# Interface edits in a minibinder against a DUF1203 domain

Target, a DUF1203 domain-containing protein from Alphaproteobacteria: MTFRITGLDPAPFRPLYGLSEAQLARHGAIRMRVTSHPGFPDRITMEDVPEGETVLLMNHCCMAKASPYRTTHAIFIREGAERAFDATGEVPQVMHSRQLSLRGFDAQGMILEAALATGDAIAPAIAQLFETPEITEIHAHNAARGCFSGRITRA

Starting design, an 88-residue minibinder: QTILDRYENDEITIQEFFEYLMNNEDKMSKKELKEILLQFVEDYPGLFGDSAEYFIDALEEEDLSISAFLDLMKAQGNHAFIEFFRHR

Here is the predicted structure of the unmutated complex.
Amino acid sequence: MTFRITGLDPAPFRPLYGLSEAQLARHGAIRMRVTSHPGFPDRITMEDVPEGETVLLMNHCCMAKASPYRTTHAIFIREGAERAFDATGEVPQVMHSRQLSLRGFDAQGMILEAALATGDAIAPAIAQLFETPEITEIHAHNAARGCFSGRITRA
Amino acid sequence: QTILDRYENDEITIQEFFEYLMNNEDKMSKKELKEILLQFVEDYPGLFGDSAEYFIDALEEEDLSISAFLDLMKAQGNHAFIEFFRHR
């Protein structure tokens, strides 16, 4: 059983790159300078952004289906990111280095199963969740504050 | 030229804008603060997600302090502002 993890598509964010602070705010985004590492995970490349670089902070609707589990979380994206993380059978470092809440959703956006997993336990937990055939996707959230980390599908 | 005009003209950051309001609130009338906050929400509704109208109504109904305004953002689940102030 193989899984695929993808970062957010950079295309909707490209028009924001280089805008003034006020123009970013009109689009619901805040520019921040990265002050620590780790601490500013880019949801496009799925890497923690190096100190001194720029991120855009915004509310992102990570579960968009019309269900009681529709939800929005704060995300960072690296300003200038052009290529999303996209890998089969590979857990990105931003996930591997954190405790995750893994939420298995059906086609209607209802949670069927969930698991907590850290480090090397993440891949086996994903595989076990996908043993439930009605699960169409898994969302990873950081366990403590609940921040959205990424979307996981069957490869 | 208001402090909001300075933010809109890219003369100050959003952090500097809110720091100014917090540090100068006692030198402003309640009407003056309300007008600035109302205009900010009206100009940048995307920062408030689906809650922009709720904030406009709250500001029109009450004389909110800047701290009460920021607390209301947290209560409405404004994750971006919560995250922003956690790092600043």

The site spanned a helical stretch of the target around E21 to R26 and a largely nonpolar strand surface that included I30, M32, L57, M58, A74 and F76. Binder loop residues D10, T13, Y44 and L47 faced the helical stretch. Binder helix 6 lay across the strands and reached the target's loop residues F40 and R145.

Every structure here was computed, and every statement about binding came from a prediction rather than a measurement. Each step edited the incumbent, the best design up to that point, and was compared with it.

## The central loop and helix 2

Step 1, L47F, greatly reduced predicted binding. The binder's L47 had rested against target A25, G28 and I30, where the helical stretch gave way to a strand. With phenylalanine, the binder could not be placed reliably. A rigid ring may have suited this spot less well than leucine's flexible side chain. The edit was dropped.

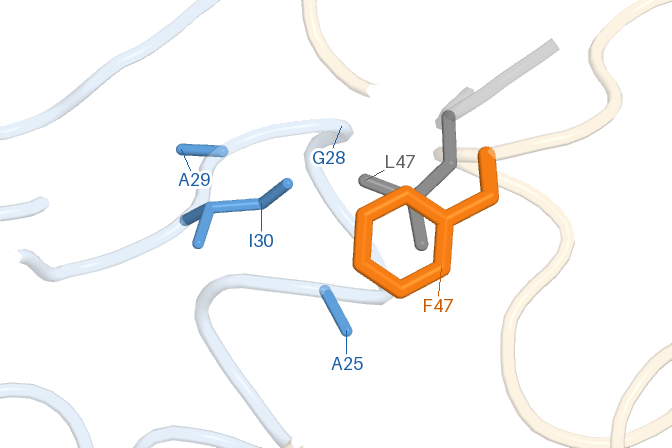
L47F beside target A25, G28, A29 and I30, with the old side chain in gray, the new one in orange and target residues in blue. These views use one predicted model apiece and draw its polar contacts as dashes; the text goes by what most predictions agree on, which may be fewer bonds.

Step 2, Q15E, also had a large negative predicted effect and was discarded. Q15, in binder helix 2, had made no lasting contact with the target, and the variant had no dependable bound model. The edit added a negative charge, but the contacts did not explain the result.

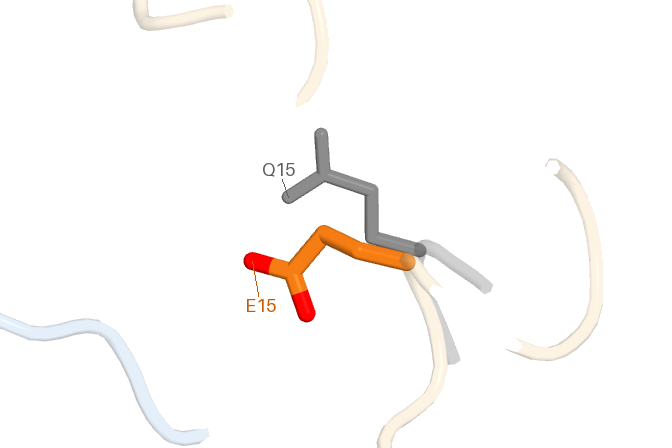
Q15E, with no target residue near enough to be drawn.

## Helix 6 and the loops opposite the target helix

Step 3, G46I+F55M+H79P, improved predicted binding. Binder G46 had only grazed target G28, whereas isoleucine supplied a side chain that lay against R26, H27 and G28. Position 55, in helix 4, stayed clear of the target. In helix 6, H79 had hydrogen-bonded to target N59 and the T72 backbone. Proline gave up those bonds but touched N59, H73 and A74.

Elsewhere, binder Y7 came against target E21 and A22, and the backbone bond from binder D43 to target R26 disappeared. Added nonpolar contact may have outweighed the lost bonds, though no single edit could be credited. All three were carried forward.

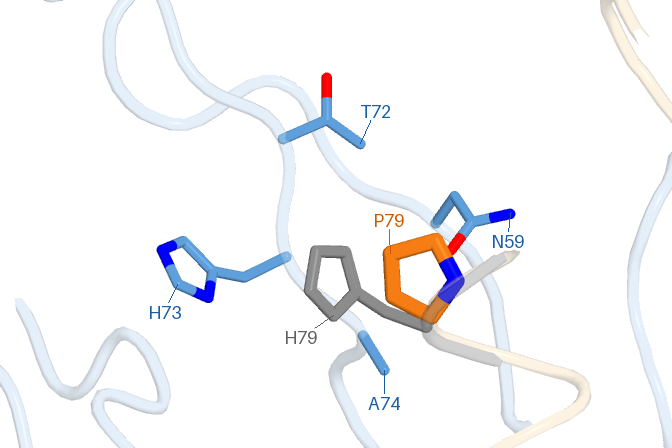
H79P with target N59, T72, H73 and A74.

In step 4, R86K made predicted binding much weaker. R86, in binder helix 6, had lain against target R145 despite their like charges, and the lysine variant gave no trustworthy complex. Arginines can stack their flat guanidinium groups, so lysine may have kept the repulsion while losing a compensating contact. R86 was retained.

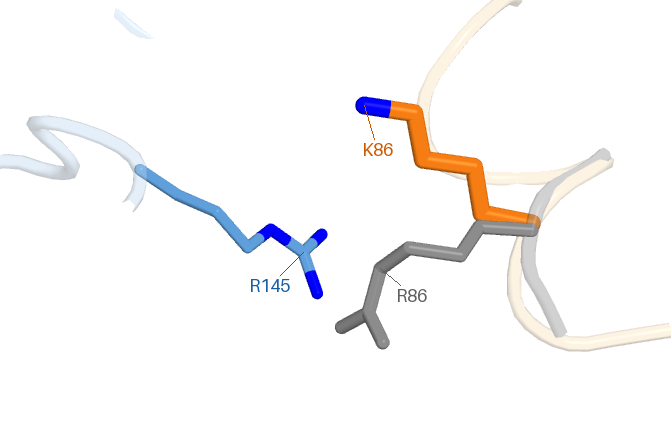
R86K next to target R145.

Step 5, Y44M+F84Y+R86H, sharply reduced predicted binding. The binder's Y44 had covered target A22, A25 and R26, but methionine reached only A25. Tyrosine at 84 kept phenylalanine's contact with target M32 and lost I30, while histidine at 86 still touched R145.

Binder H87 traded target M32 for F76 and a hydrogen bond to the G39 backbone. Binder Y7 left target A22, and binder A80 lost its backbone bond to N59. Thinner packing at both ends of the site was a plausible cause, but the edits could not be separated, and none was kept.

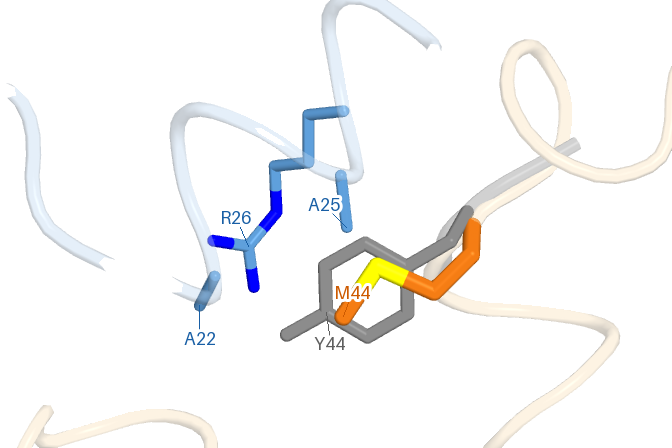
Y44M with target A22, A25 and R26.

For step 6, F84H, the predicted effect was strongly negative. Binder F84 had sat on target I30 and M32, both hydrophobic, and the histidine variant could not be positioned with any certainty. A smaller, polar ring probably matched that surface poorly, since it offered no side-chain hydrogen-bond partner for histidine's nitrogens. F84 stayed.

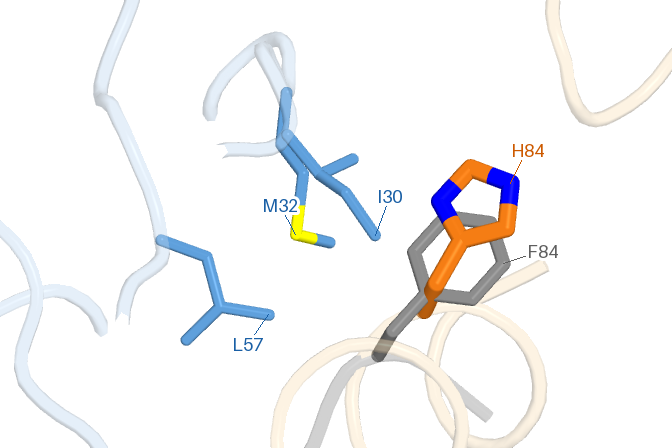
F84H with target I30, M32 and L57.

## Around the target helix

Step 7, D10S, weakened predicted binding. The binder's D10 had touched target S20 and hydrogen-bonded to the backbone of E21, whereas serine only brushed these residues. Aspartate often accepts a bond from an exposed backbone NH near the start of a helix, and serine was perhaps too short to stay engaged. The edit was not adopted.

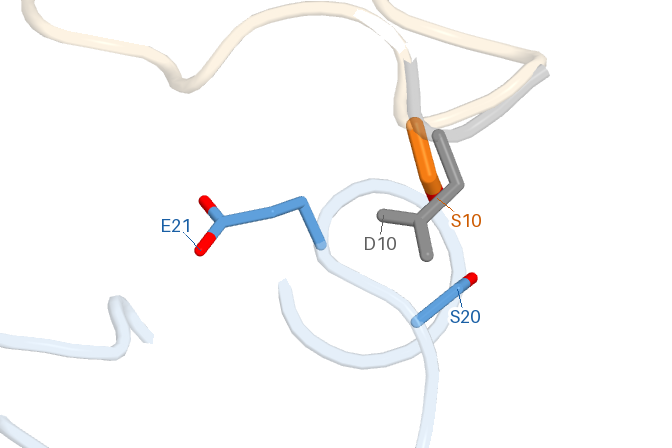
D10S with target S20 and E21.

Predicted binding was far weaker after step 8, Y44I. No reliable complex emerged to show what replaced the tyrosine's contacts with target A22, A25 and R26. Together with the shorter reach of methionine in step 5, this suggested that a broad ring was needed to span the two small alanines and the arginine. Y44 remained.

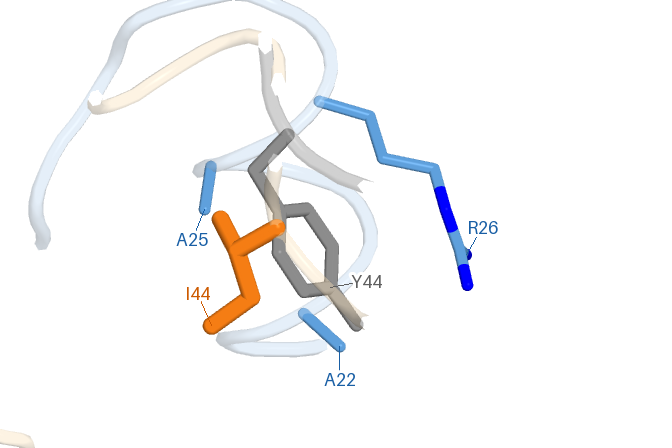
Y44I with target A22, A25 and R26.

Step 9, Y7F, gave stronger predicted binding. In the incumbent, Y7 of binder helix 1 had touched target E21 and A22 and hydrogen-bonded to the E21 backbone. Phenylalanine preserved the ring contacts without that bond. Binder D10 also lost its bond to the E21 backbone, while the backbone of binder I14 gained one to E21. The hydroxyl was apparently dispensable, and removing it may have let the neighboring residues settle differently. This variant became the incumbent.

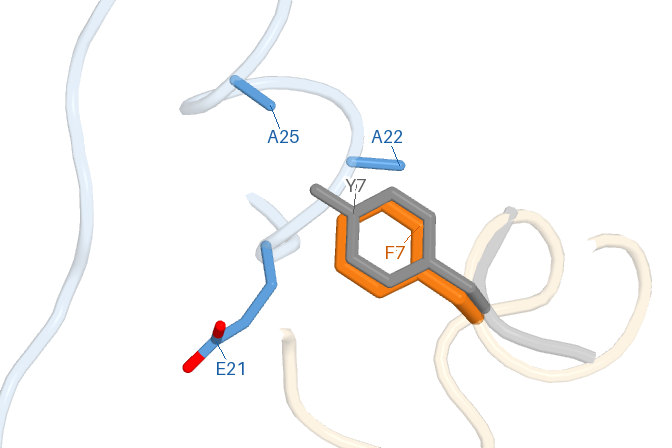
Y7F with target E21, A22 and A25.

## Across both faces of the site

Step 10, D10L+A80T+R86W, greatly reduced predicted binding. Binder D10 had touched target S20, and R86 had lain against R145. Binder A80 had nestled against target L57 and M58, with a backbone bond to N59. The variant's placement was too uncertain to assign new contacts. It removed two charges, added bulk and put a hydroxyl near nonpolar side chains, and any of these could have mattered. All three edits were dropped.

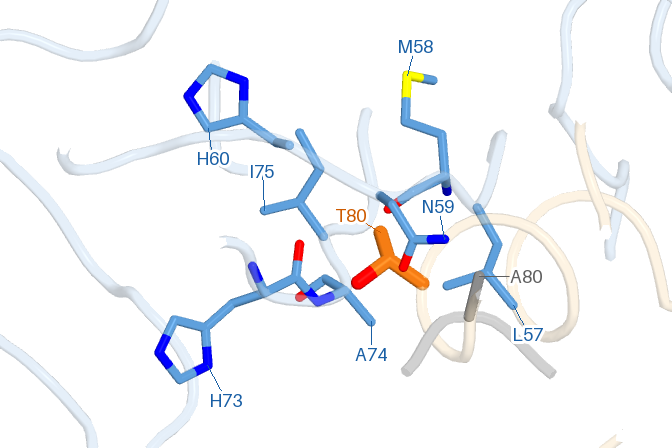
A80T, with the variant laid onto the earlier design's pose, near target L57, M58, N59 and A74.

Step 11, L47I, had a large negative predicted effect. Isoleucine still met target A25 and G28 but no longer reached I30. The two side chains are isomers, with isoleucine branching closer to the backbone. Given step 1 as well, this position seemed to depend on leucine's shape more than on hydrophobicity alone, and L47 was kept.

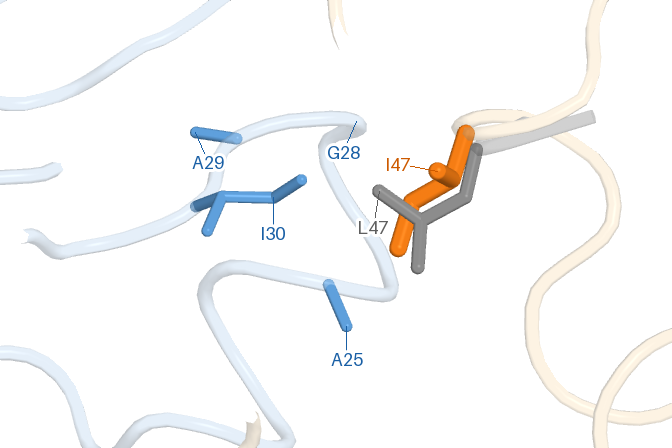
L47I with target A25, G28, A29 and I30.

Step 12 applied Q15E to the newer incumbent, and predicted binding was essentially unchanged. Neither glutamine nor glutamate held a contact with the target. The large loss in step 2 was therefore no general penalty for charge here, and may have reflected the earlier background or uncertainty in the prediction. The incumbent stood.

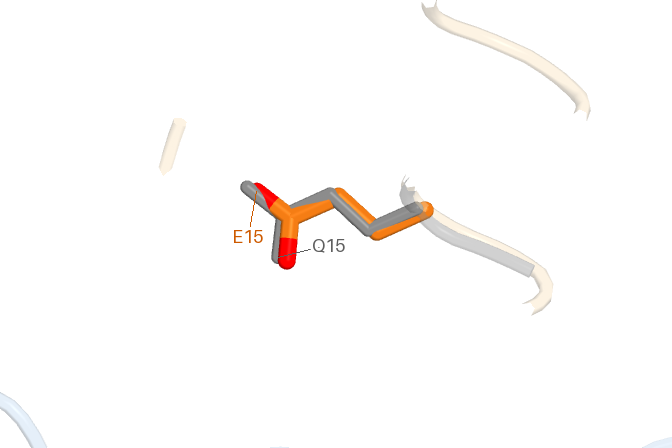
Q15E, again with no target residue within drawing range.

With step 13, F7V+D10L+I46V, predicted binding became much weaker. Binder F7 had contacted target E21 and A22, D10 had contacted S20, and I46 had contacted H27 and G28. The variant had no credible bound arrangement. The two valines offered less surface to the target helix, and D10L had also appeared in step 10, but no individual cause was isolated. The set was discarded.

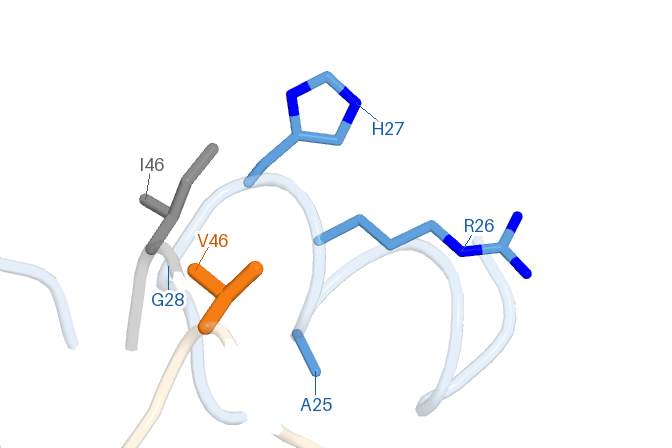
I46V with target A25, R26, H27 and G28.

## The strand surface and the adjoining loop

Step 14, E83K, left predicted binding about the same. E83, in binder helix 6, had rested on target L57 and F76 and formed a salt bridge with R145. Lysine lost the bridge, kept the nonpolar contacts and added A74, while binder D10 gained a hydrogen bond to target S20. The side chain's aliphatic portion may have mattered more than its charge, or gains may have offset the loss. E83 was retained.

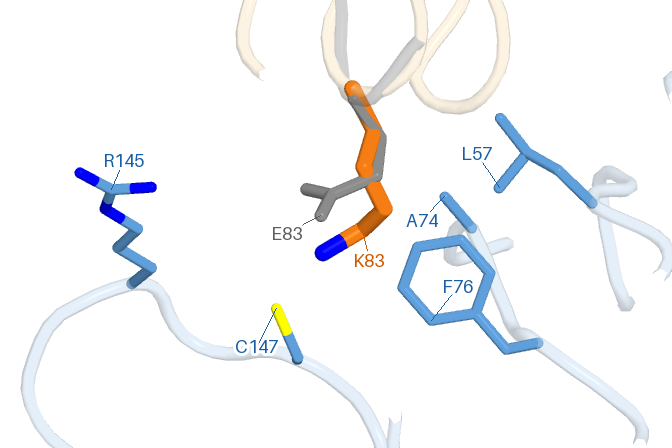
E83K with target L57, A74, F76 and R145.

The predicted effect of step 15, L47F+F81E+F84Y, was strongly negative. Here binder F47 did keep leucine's contacts with target A25, G28 and I30. Glutamate at 81 lost phenylalanine's contact with I30, and tyrosine at 84 held I30 but lost M32.

Binder F7 gained target A25, but the I14 backbone bond to E21 disappeared, as did the contacts of Y44 with A22 and P79 with N59. Adding polar groups beside a hydrophobic patch was a likely cost, although L47F alone had already been unfavorable in the starting design. None of the edits was kept.

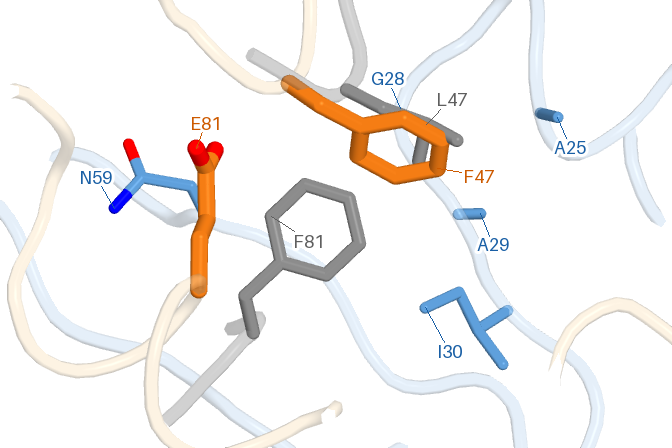
L47F+F81E with target A25, G28, A29, I30 and N59.

Step 16, A80V, improved predicted binding. Valine kept alanine's contacts with target L57 and M58, extended to I30 and lay against N59. The hydrogen bonds to N59 from the binder's residue 80 backbone and from N78 were lost. Elsewhere, binder E8 formed a salt bridge with target R26, and L47 reached A29. The two extra methyl groups probably filled spare room on the strand surface. The edit was carried forward.

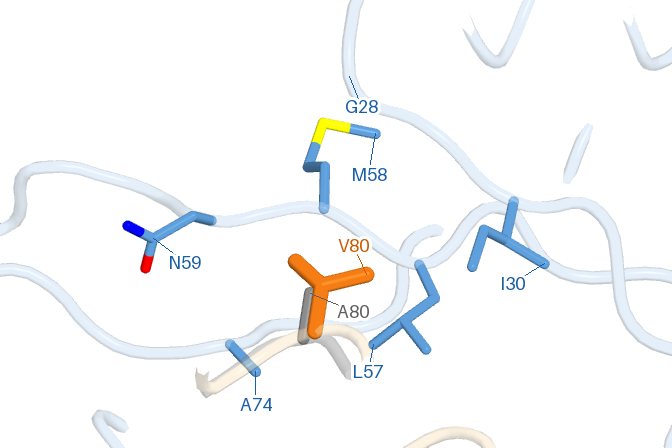
A80V with target I30, L57, M58 and N59.

Step 17, I46W, reduced predicted binding. Isoleucine had sat against target H27 and G28, but tryptophan contacted R26 instead, and the salt bridge between binder E8 and R26 was lost. The indole may have been too large for isoleucine's spot and disturbed the arginine. I46 stayed.

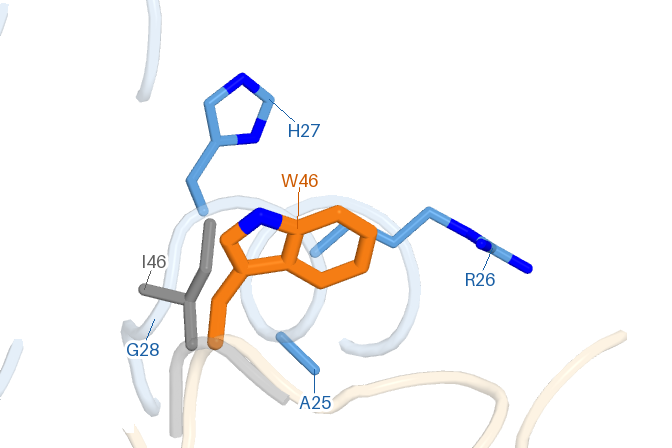
I46W with target A25, R26, H27 and G28.

## What the target wants from a binder

The best design overall came from step 16 and carried Y7F+G46I+F55M+H79P+A80V. Its modelled interface was confident, and its predicted binding was much stronger than that of the starting design.

Final design: QTILDRFENDEITIQEFFEYLMNNEDKMSKKELKEILLQFVEDYPILFGDSAEYMIDALEEEDLSISAFLDLMKAQGNPVFIEFFRHR

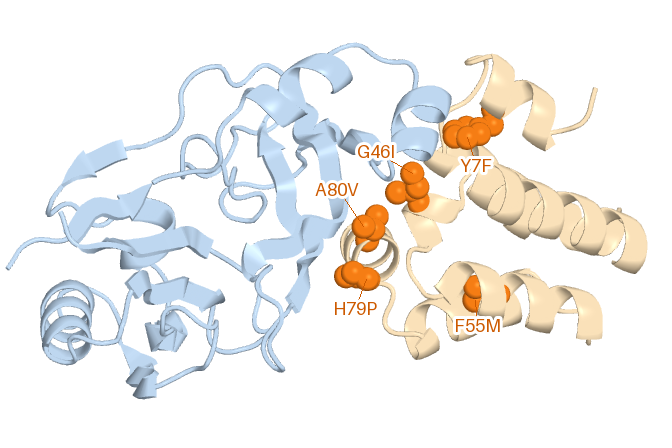
The whole final complex, with the target in pale blue, the binder in pale orange and side chains that differ from the start as orange spheres.

Along the target helix, the predictions favored aromatic rings, with phenylalanine at binder position 7 and tyrosine at 44 covering A22 and A25. They also preferred aspartate to serine at 10, beside target S20. Where the helix ended, they favored leucine at 47 and isoleucine over tryptophan at 46.

On the strands, the predictions favored well-fitted nonpolar side chains: valine at binder position 80 against target I30, L57 and M58, and phenylalanine at 84 against I30 and M32. P79 and F81 also contacted this surface, but neither was tested alone. Arginine was preferred at 86 despite facing target R145, whereas position 83 accepted either charge.

The predictions argued against polar replacements over I30 and M32, loss of the ring at 44, and reshaping of L47. Several hydrogen bonds disappeared in steps that improved predicted binding, suggesting that close side-chain fit mattered more at this site than preserving every polar contact.